Client: The target is the sulfurtransferase TusA from Bacillales: MNIDLQLDAKGLACPMPIVRTKKAIDTLEAGQILEVTVTDKGSLADIPAWANASKNTILSQEVNGEEITFTIQKG

The starting antibody Fv is: VH: EVQLVQSGAEVKKPGSSVKVSCKASGGTSDLYAVSWVRQAPGQGLEWMGVILLFRGSTNYAQKFQGRVTITADESTSTAYMELSSLRSEDTAVYYCARDTPDEIGKEYWGQGTLVTVSS VL: NFMLTQPHSVSESPGKTVTISCTRSSGSIGSNPVQWYQQRPGSAPTTVIYENNNRPSGVPDRFSGSIDSSSNSASLTISGLKTEDEADYYCQSYDDSTRTWVFGGGTKLTVL

Modelled complex:
């Protein structure tokens, strides 16, 4: 999987994972892929909801201990 | 530059409700969250709740759960906080706050709305 | 579910350094970001530190924030004190179990 941008959003609290994710994905072209790592457990619900509302696609999400990694394709 | 302008001061009787508005001007359609904080006379800041605009959901401090309702109308760029079953202890200045769309960590605060609850 | 405890007041002379503590009652202070707010009388609060140790633009670099895991506390340090720094200061941190925020009780800083 070719990741076009990686965002480290570990240690951030609501709503900052979303704010940072949106800011990062706005720098990408349609079809490009953002990888976001967070530790805020609420992001399990927030990031998919934001992606759906903003027409971006969650390609995968993986929980590894306290870290959650999303891959998001810009729509 | 975003400005937050709140509705005017109110005097309420115990048992009633108050609804405070917070209108953003100069802002963009790109809104993230609006928080509400209150401060009783001579007291510290107390976080009440937030509306997350990207999903339309709310989180409330436990103390206010069941009495507070936070809403937003994106067509008018206005957030609202309604507090019901008012008591004298609810006398406070109520603030709205949000992050700026252009600068992480910098928040804009409304001017505050004094709500006085007395019999 | 946790409290943030601050000293009620601190005072120090112009030009000196003051440190304001913010101690978390349960759970680790390092688990969630800490913000610091300054509030002058009659005014809304303003952010002086966000996410533990970052300054918003316009905040002088004599304001700094730190975390001490051994005492389970955060600190706001203000060096080169000026009379304009007289204000109330609040710490704030996140409760990830309820997705809510908690303010400390506040500290009145007097510059003598």
């Amino acid at each position: 999987m070719n990741i076009d941008l990686q965002l480290d959003a570990k240690g951030l609290a609501c709503p900052m994972p979303i704010v940072r994710t949106k800011k990062a994905i706005d720098t990408l072209e349609a079809g490009q892929i953002l990888e976001v790592t967070v530790t805020d457990k609420g992001s399990l619900a927030d990031i998919p909801a934001w992606a759906n509302a903003s027409k971006n696609t969650i390609l995968s999400q993986e929980v590894n201990g306290e870290e959650i990694t999303f891959t998001i394709q810009k729509g | 530059e975003v400005q937050l302008v709140q509705s005017g001061a109110e005097v309420k009787k115990p048992g009633s409700s108050v609804k405070v508005s917070c209108k953003a001007s100069g802002g963009t359609s790109d809104l993230y969250a609006v928080s509400w904080v209150r401060q009783a006379p001579g007291q510290g800041l107390e976080w009440m709740g937030v509306i997350l605009l990207f999903r339309g959901s709310t989180n409330y401090a436990q103390k206010f759960q069941g009495r507070v309702t936070i809403t937003a109308d994106e067509s008018t760029s206005t957030a609202y906080m309604e507090l019901s079953s008012l008591r004298s202890e609810d006398t406070a200045v109520y603030y709205c706050a949000r992050d700026t769309p252009d600068e992480i960590g910098k928040e804009y605060w409304g001017q505050g709305t004094l709500v006085t609850v007395s019999s | 579910n946790f409290m943030l405890t601050q000293p009620h007041s601190v005072s120090e002379s112009p030009g000196k350094t003051v440190t304001i503590s913010c101690t978390r009652s349960s759970g680790s202070i390092g688990s969630n970001p800490v913000q610091w707010y300054q509030q002058r009388p009659g005014s809304a609060p303003t952010t002086v530190i966000y996410e533990n140790n970052n300054r918003p633009s316009g905040v002088p670099d004599r304001f700094s924030g730190s975390i001490d895991s051994s005492s389970n506390s955060a600190s706001l340090t203000i060096s080169g004190l000026k009379t304009e720094d007289e204000a109330d200061y609040y710490c704030q941190s996140y409760d990830d179990s309820t997705r809510t925020w908690v303010f400390g009780g506040g500290t009145k800083l007097t510059v003598l």

Where do they meet?

Consultant: The antibody surrounds the target's L12–P15 loop and reaches two helices, one carrying basic R20, K22 and K23, the other D46, A49 and W50. Numbering is sequential along each chain. All complexes here are computed models, and all outcomes are predictions rather than measurements. Each variant is compared with the baseline, the best design so far.

Client: What happens with light-chain E51D/W101L?

Consultant: The modelled interface deteriorates sharply. Light-chain E51 originally forms a salt bridge with target R20, and light-chain W101 rests against target A13. Smaller replacements may fall short, but no reliable pose emerges to show it.

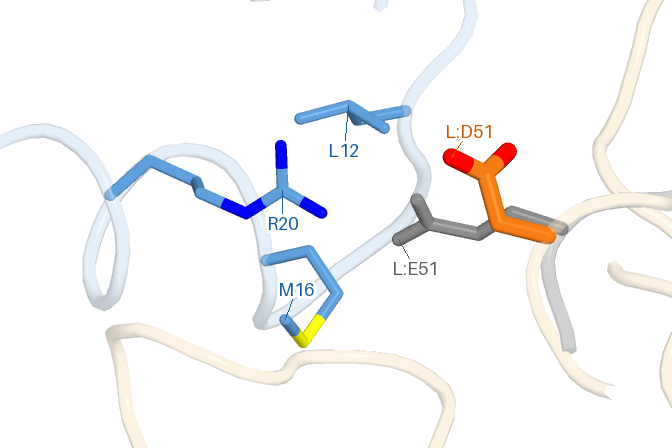
Light-chain E51D is overlaid on the baseline pose, old side chain gray and new orange, with target L12, M16 and R20 in blue. Dashes in these pictures mark polar contacts in a single prediction; the discussion ignores those that don't recur across predictions.

Client: And heavy-chain D102F with light-chain R99H?

Consultant: It scores far below the baseline, with an uncertain placement. Heavy-chain D102 only grazes target K23 beforehand, whereas light-chain R99 pairs with target D40 and D46, which a mostly neutral histidine probably cannot match.

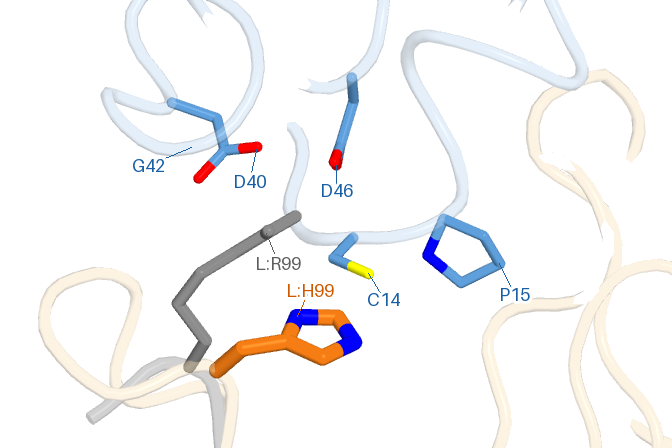
Light-chain R99H is overlaid on the baseline pose near target C14, D40 and D46.

Client: What about heavy-chain I104V with light-chain E51D?

Consultant: That scores below the baseline. The CDR-H3 valine keeps target R20 but trades M16 for L12. The aspartate touches target G11 and loses the R20 salt bridge, suggesting that reach matters alongside charge.

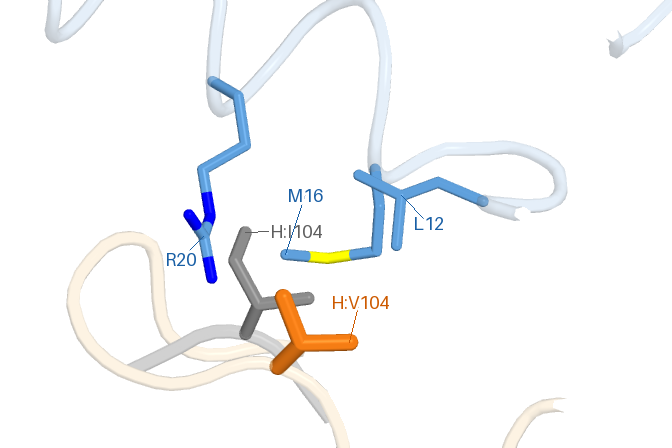
Heavy-chain I104V appears beside target L12, M16 and R20, with the old binder overlaid on the new pose.

Client: Light-chain E51V/R99H?

Consultant: The modelled interface deteriorates. The salt bridges from both positions vanish and the pose shifts, leaving valine merely brushing target G11 and L12, and histidine G42.

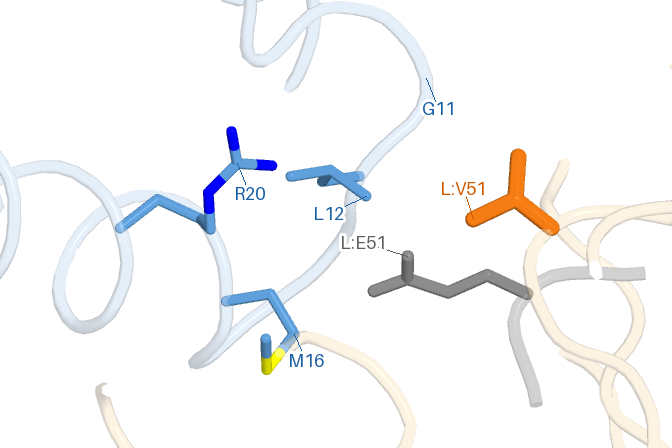
Light-chain E51V is shown with target G11, L12 and R20.

Client: How does heavy-chain Y32L/R55F fare?

Consultant: The modelled interface improves, making this the baseline. In CDR-H1, leucine gives up tyrosine's contact with target K22. In CDR-H2, phenylalanine forfeits the salt bridge to target D46 but still lies against D46 and A49 and adds W50. Aromatic packing may compensate, though neighbouring contacts also change.

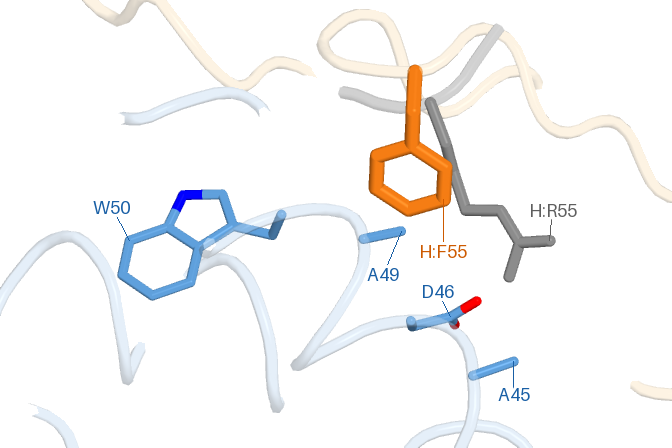
Heavy-chain R55F is shown with target D46, A49 and W50.

Client: And light-chain E51R/Y94N?

Consultant: It falls far below the baseline and yields no dependable pose. Arginine would put a positive charge beside target R20, while asparagine removes a CDR-L3 ring covering target A13 and C14. Either could hurt.

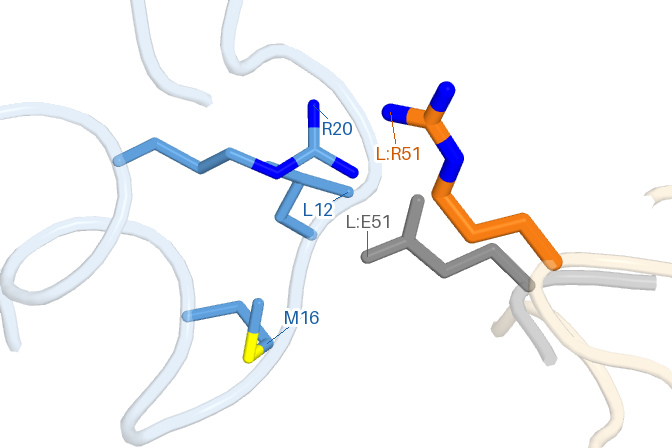
Light-chain E51R is overlaid on the baseline pose near target L12, M16 and R20.

Client: What about heavy-chain L32I/F55R with light-chain P33F?

Consultant: This scores above the baseline, and all three carry forward. Isoleucine engages target I18, V19 and K22 where leucine has no stable contact, so its branching may suit that helix. Arginine regains the target D46 salt bridge and hydrogen-bonds to the A45 backbone. In CDR-L1, phenylalanine exchanges target A13 for G11 and L12.

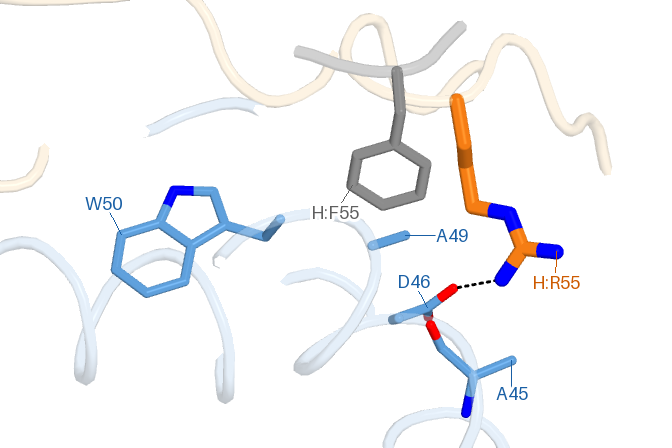
Heavy-chain F55R is shown with target A45, D46 and A49.

Client: Heavy-chain I32F with light-chain R99G/W101Y?

Consultant: The modelled interface deteriorates greatly. Phenylalanine keeps target V19 but loses I18 and K22, and glycine drops arginine's glancing contacts around target D40 and D46. Tyrosine preserves tryptophan's hydrogen bond to the target C14 backbone, without the A13 packing.

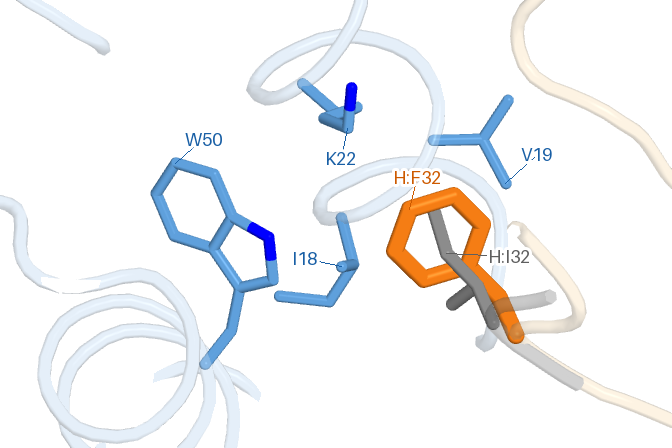
Heavy-chain I32F is shown with target I18, V19 and K22.

Client: And light-chain F33P/W101Y?

Consultant: It scores above the baseline and replaces it. Proline returns from target G11 and L12 to A13, and tyrosine again keeps the C14 hydrogen bond. Heavy-chain I104 also picks up target M16. The previous variant's loss therefore probably owes more to its other mutations than to this tyrosine.

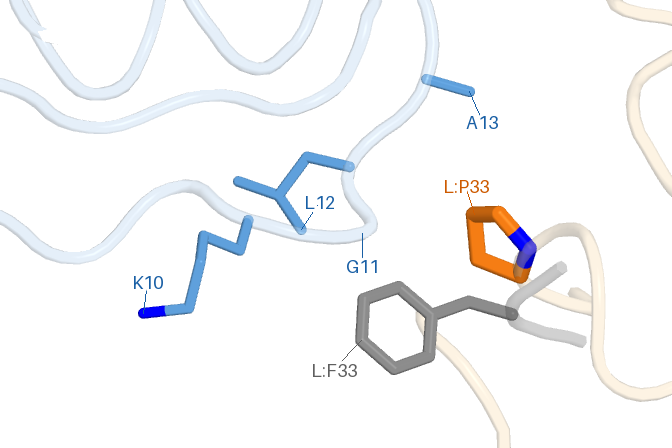
Light-chain F33P is shown with target G11, L12 and A13.

Client: What does heavy-chain D30L with light-chain Y94L do?

Consultant: It lands far below the baseline. Heavy-chain position 30 escapes the like charge of target D26 but loses its K22 salt bridge. The light-chain leucine reaches target A13, but unlike tyrosine misses C14.

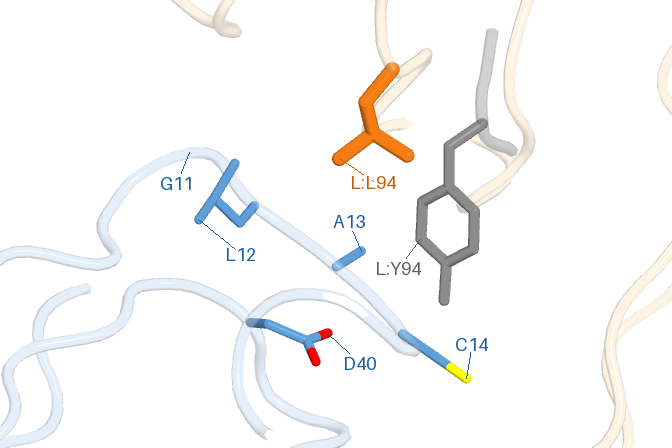
Light-chain Y94L is shown with target A13 and C14.

Client: Heavy-chain D99G with light-chain Y101F?

Consultant: The modelled interface deteriorates markedly. Phenylalanine, lacking the hydroxyl, swaps the target C14 hydrogen bond for P15 packing. Glycine loses aspartate's faint contacts with target P15, M16 and V19 and may loosen CDR-H3. The pose also moves.

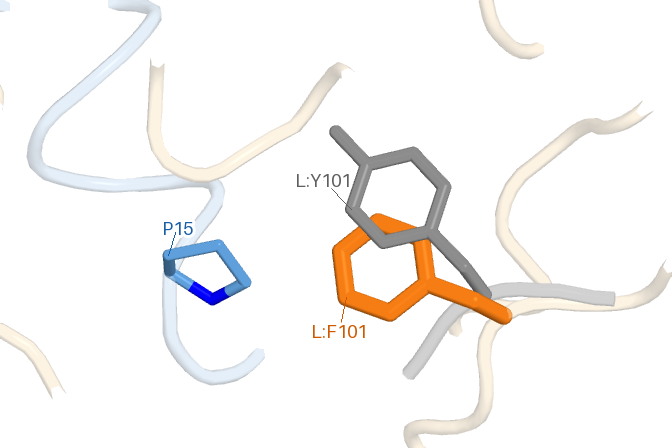
Light-chain Y101F appears beside target P15, with the old binder overlaid on the new pose.

Client: How about heavy-chain F54H/R55N/T100S?

Consultant: That scores below the baseline. Histidine retains target A49 and W50 but loses I18 and D46, asparagine cannot form the D46 salt bridge, and serine drops a marginal V19 contact. A looser CDR-H2 grip is a plausible cause.

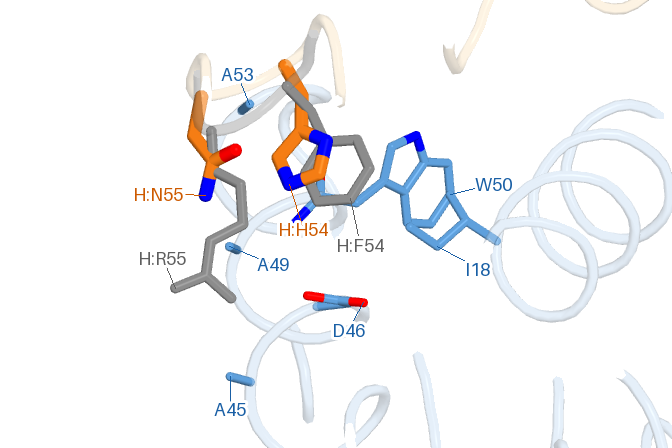
Heavy-chain F54H/R55N is shown with target I18, D46, A49 and W50.

Client: And heavy-chain L52R with light-chain E51W/Y94W?

Consultant: The modelled interface deteriorates severely, leaving no trustworthy pose. The original residues fit against target L12, A13 and C14, so bulkier ones may crowd that loop. Target R20 also loses its acidic partner.

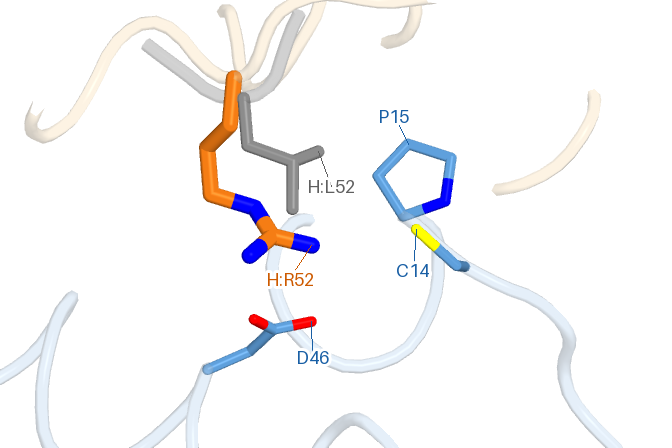
Heavy-chain L52R is overlaid on the baseline pose near target C14, P15 and D46.

Client: Heavy-chain F54Y/I104Y with light-chain R99W?

Consultant: This scores far below the baseline. Heavy-chain Y54 adds a hydrogen bond to target D46, but heavy-chain Y104 loses target M16, and tryptophan abandons arginine's salt bridges to D40 and D46. The losses apparently outweigh the new bond.

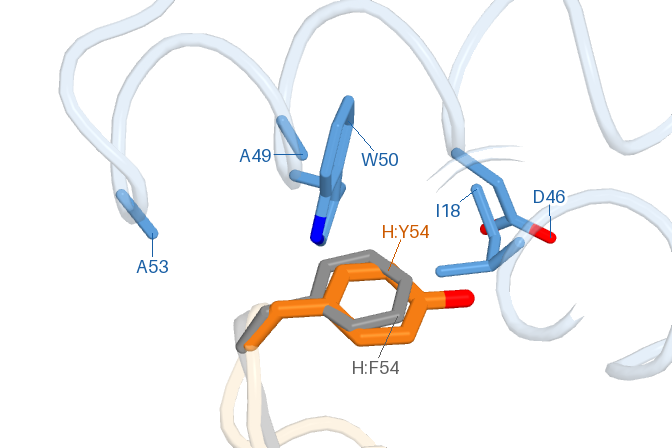
Heavy-chain F54Y is shown with target I18, D46, A49 and W50.

Client: What about heavy-chain I32R/R55K?

Consultant: The modelled interface deteriorates steeply. Lysine keeps the target D46 salt bridge. Arginine at heavy-chain position 32 holds target V19 but trades I18 for K22, where like charges may repel.

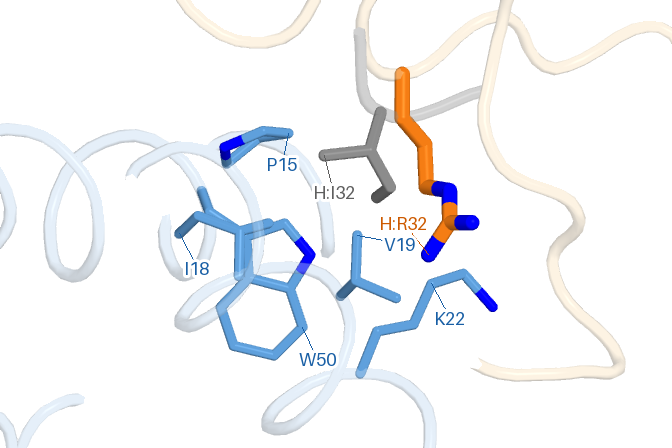
Heavy-chain I32R is shown with target I18, V19 and K22.

Client: Heavy-chain I32Y/L52N/S57T?

Consultant: It comes in far below the baseline. Tyrosine exchanges target I18 for P15, asparagine puts a polar group where leucine meets target C14, and threonine, like serine, makes no lasting contact. Heavy-chain D30 also loses its salt bridge to target K22.

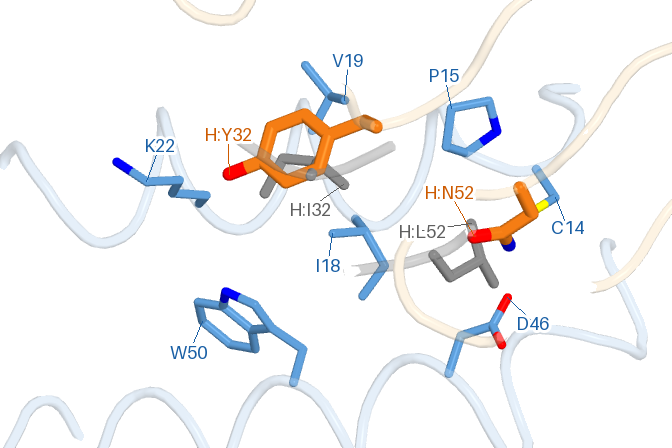
Heavy-chain I32Y/L52N is shown with target C14, P15, I18 and V19.

Client: And heavy-chain D102Q with light-chain R99S?

Consultant: The modelled interface deteriorates substantially. CDR-H3 loses its backbone hydrogen bonds to target K23, and the short, neutral serine leaves target D40 and D46 without their light-chain partner.

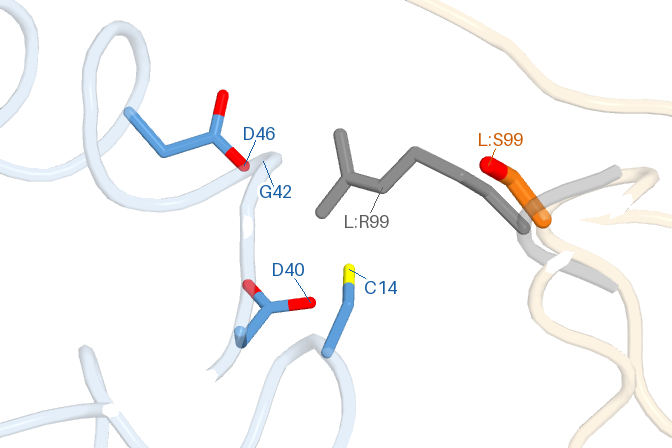
Light-chain R99S is shown with target C14, D40, G42 and D46.

Client: How does heavy-chain I32Y/K106T with light-chain P33H fare?

Consultant: It scores far below the baseline. Tyrosine keeps target I18 and V19 and adds K22, which loses its salt bridge with heavy-chain D30. Histidine moves from target A13 to G11 and L12, while heavy-chain position 106 stays disengaged. These contacts do not fully explain so large a drop.

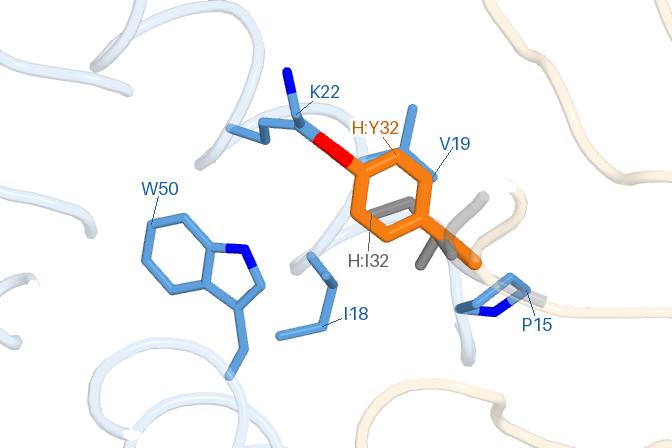
Heavy-chain I32Y is shown with target I18, V19 and K22.

Client: Which design is best overall?

Consultant: The one differing from the start by heavy-chain Y32I and light-chain W101Y. It scores far above the start, with a confidently predicted interface: VH: EVQLVQSGAEVKKPGSSVKVSCKASGGTSDLIAVSWVRQAPGQGLEWMGVILLFRGSTNYAQKFQGRVTITADESTSTAYMELSSLRSEDTAVYYCARDTPDEIGKEYWGQGTLVTVSS VL: NFMLTQPHSVSESPGKTVTISCTRSSGSIGSNPVQWYQQRPGSAPTTVIYENNNRPSGVPDRFSGSIDSSSNSASLTISGLKTEDEADYYCQSYDDSTRTYVFGGGTKLTVL

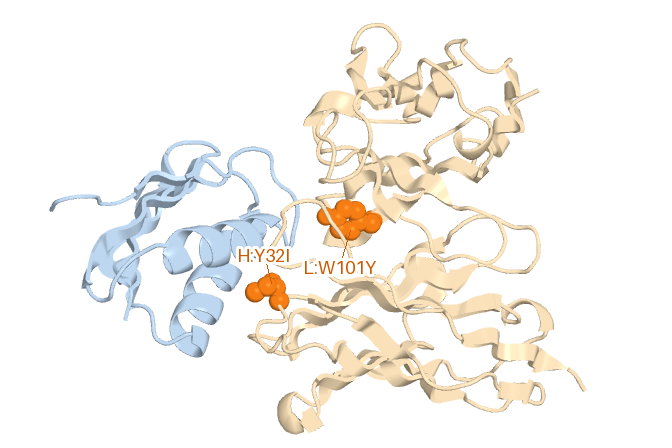
The final complex has the target in pale blue, the binder in pale orange and the changed side chains as orange spheres.

Client: What does this target want from a binder?

Consultant: Mutations come in groups here, so individual preferences are inferences. The predictions favor hydrophobic packing on the helices: heavy-chain I32 on target I18 and V19, heavy-chain F54 on target I18 and W50, and heavy-chain I104 on target M16. Around target A13 and C14, they favor heavy-chain L52 and light-chain P33 and Y94, with light-chain Y101 hydrogen-bonding to the backbone.

They also favor complementary charges: light-chain E51 with target R20, light-chain R99 with target D40 and D46, and heavy-chain D30 with target K22. Heavy-chain R55 pairs with target D46, though phenylalanine appears tolerated there. Avoid replacing light-chain E51 or R99, crowding the target loop, or putting bulky or positive side chains at heavy-chain position 32.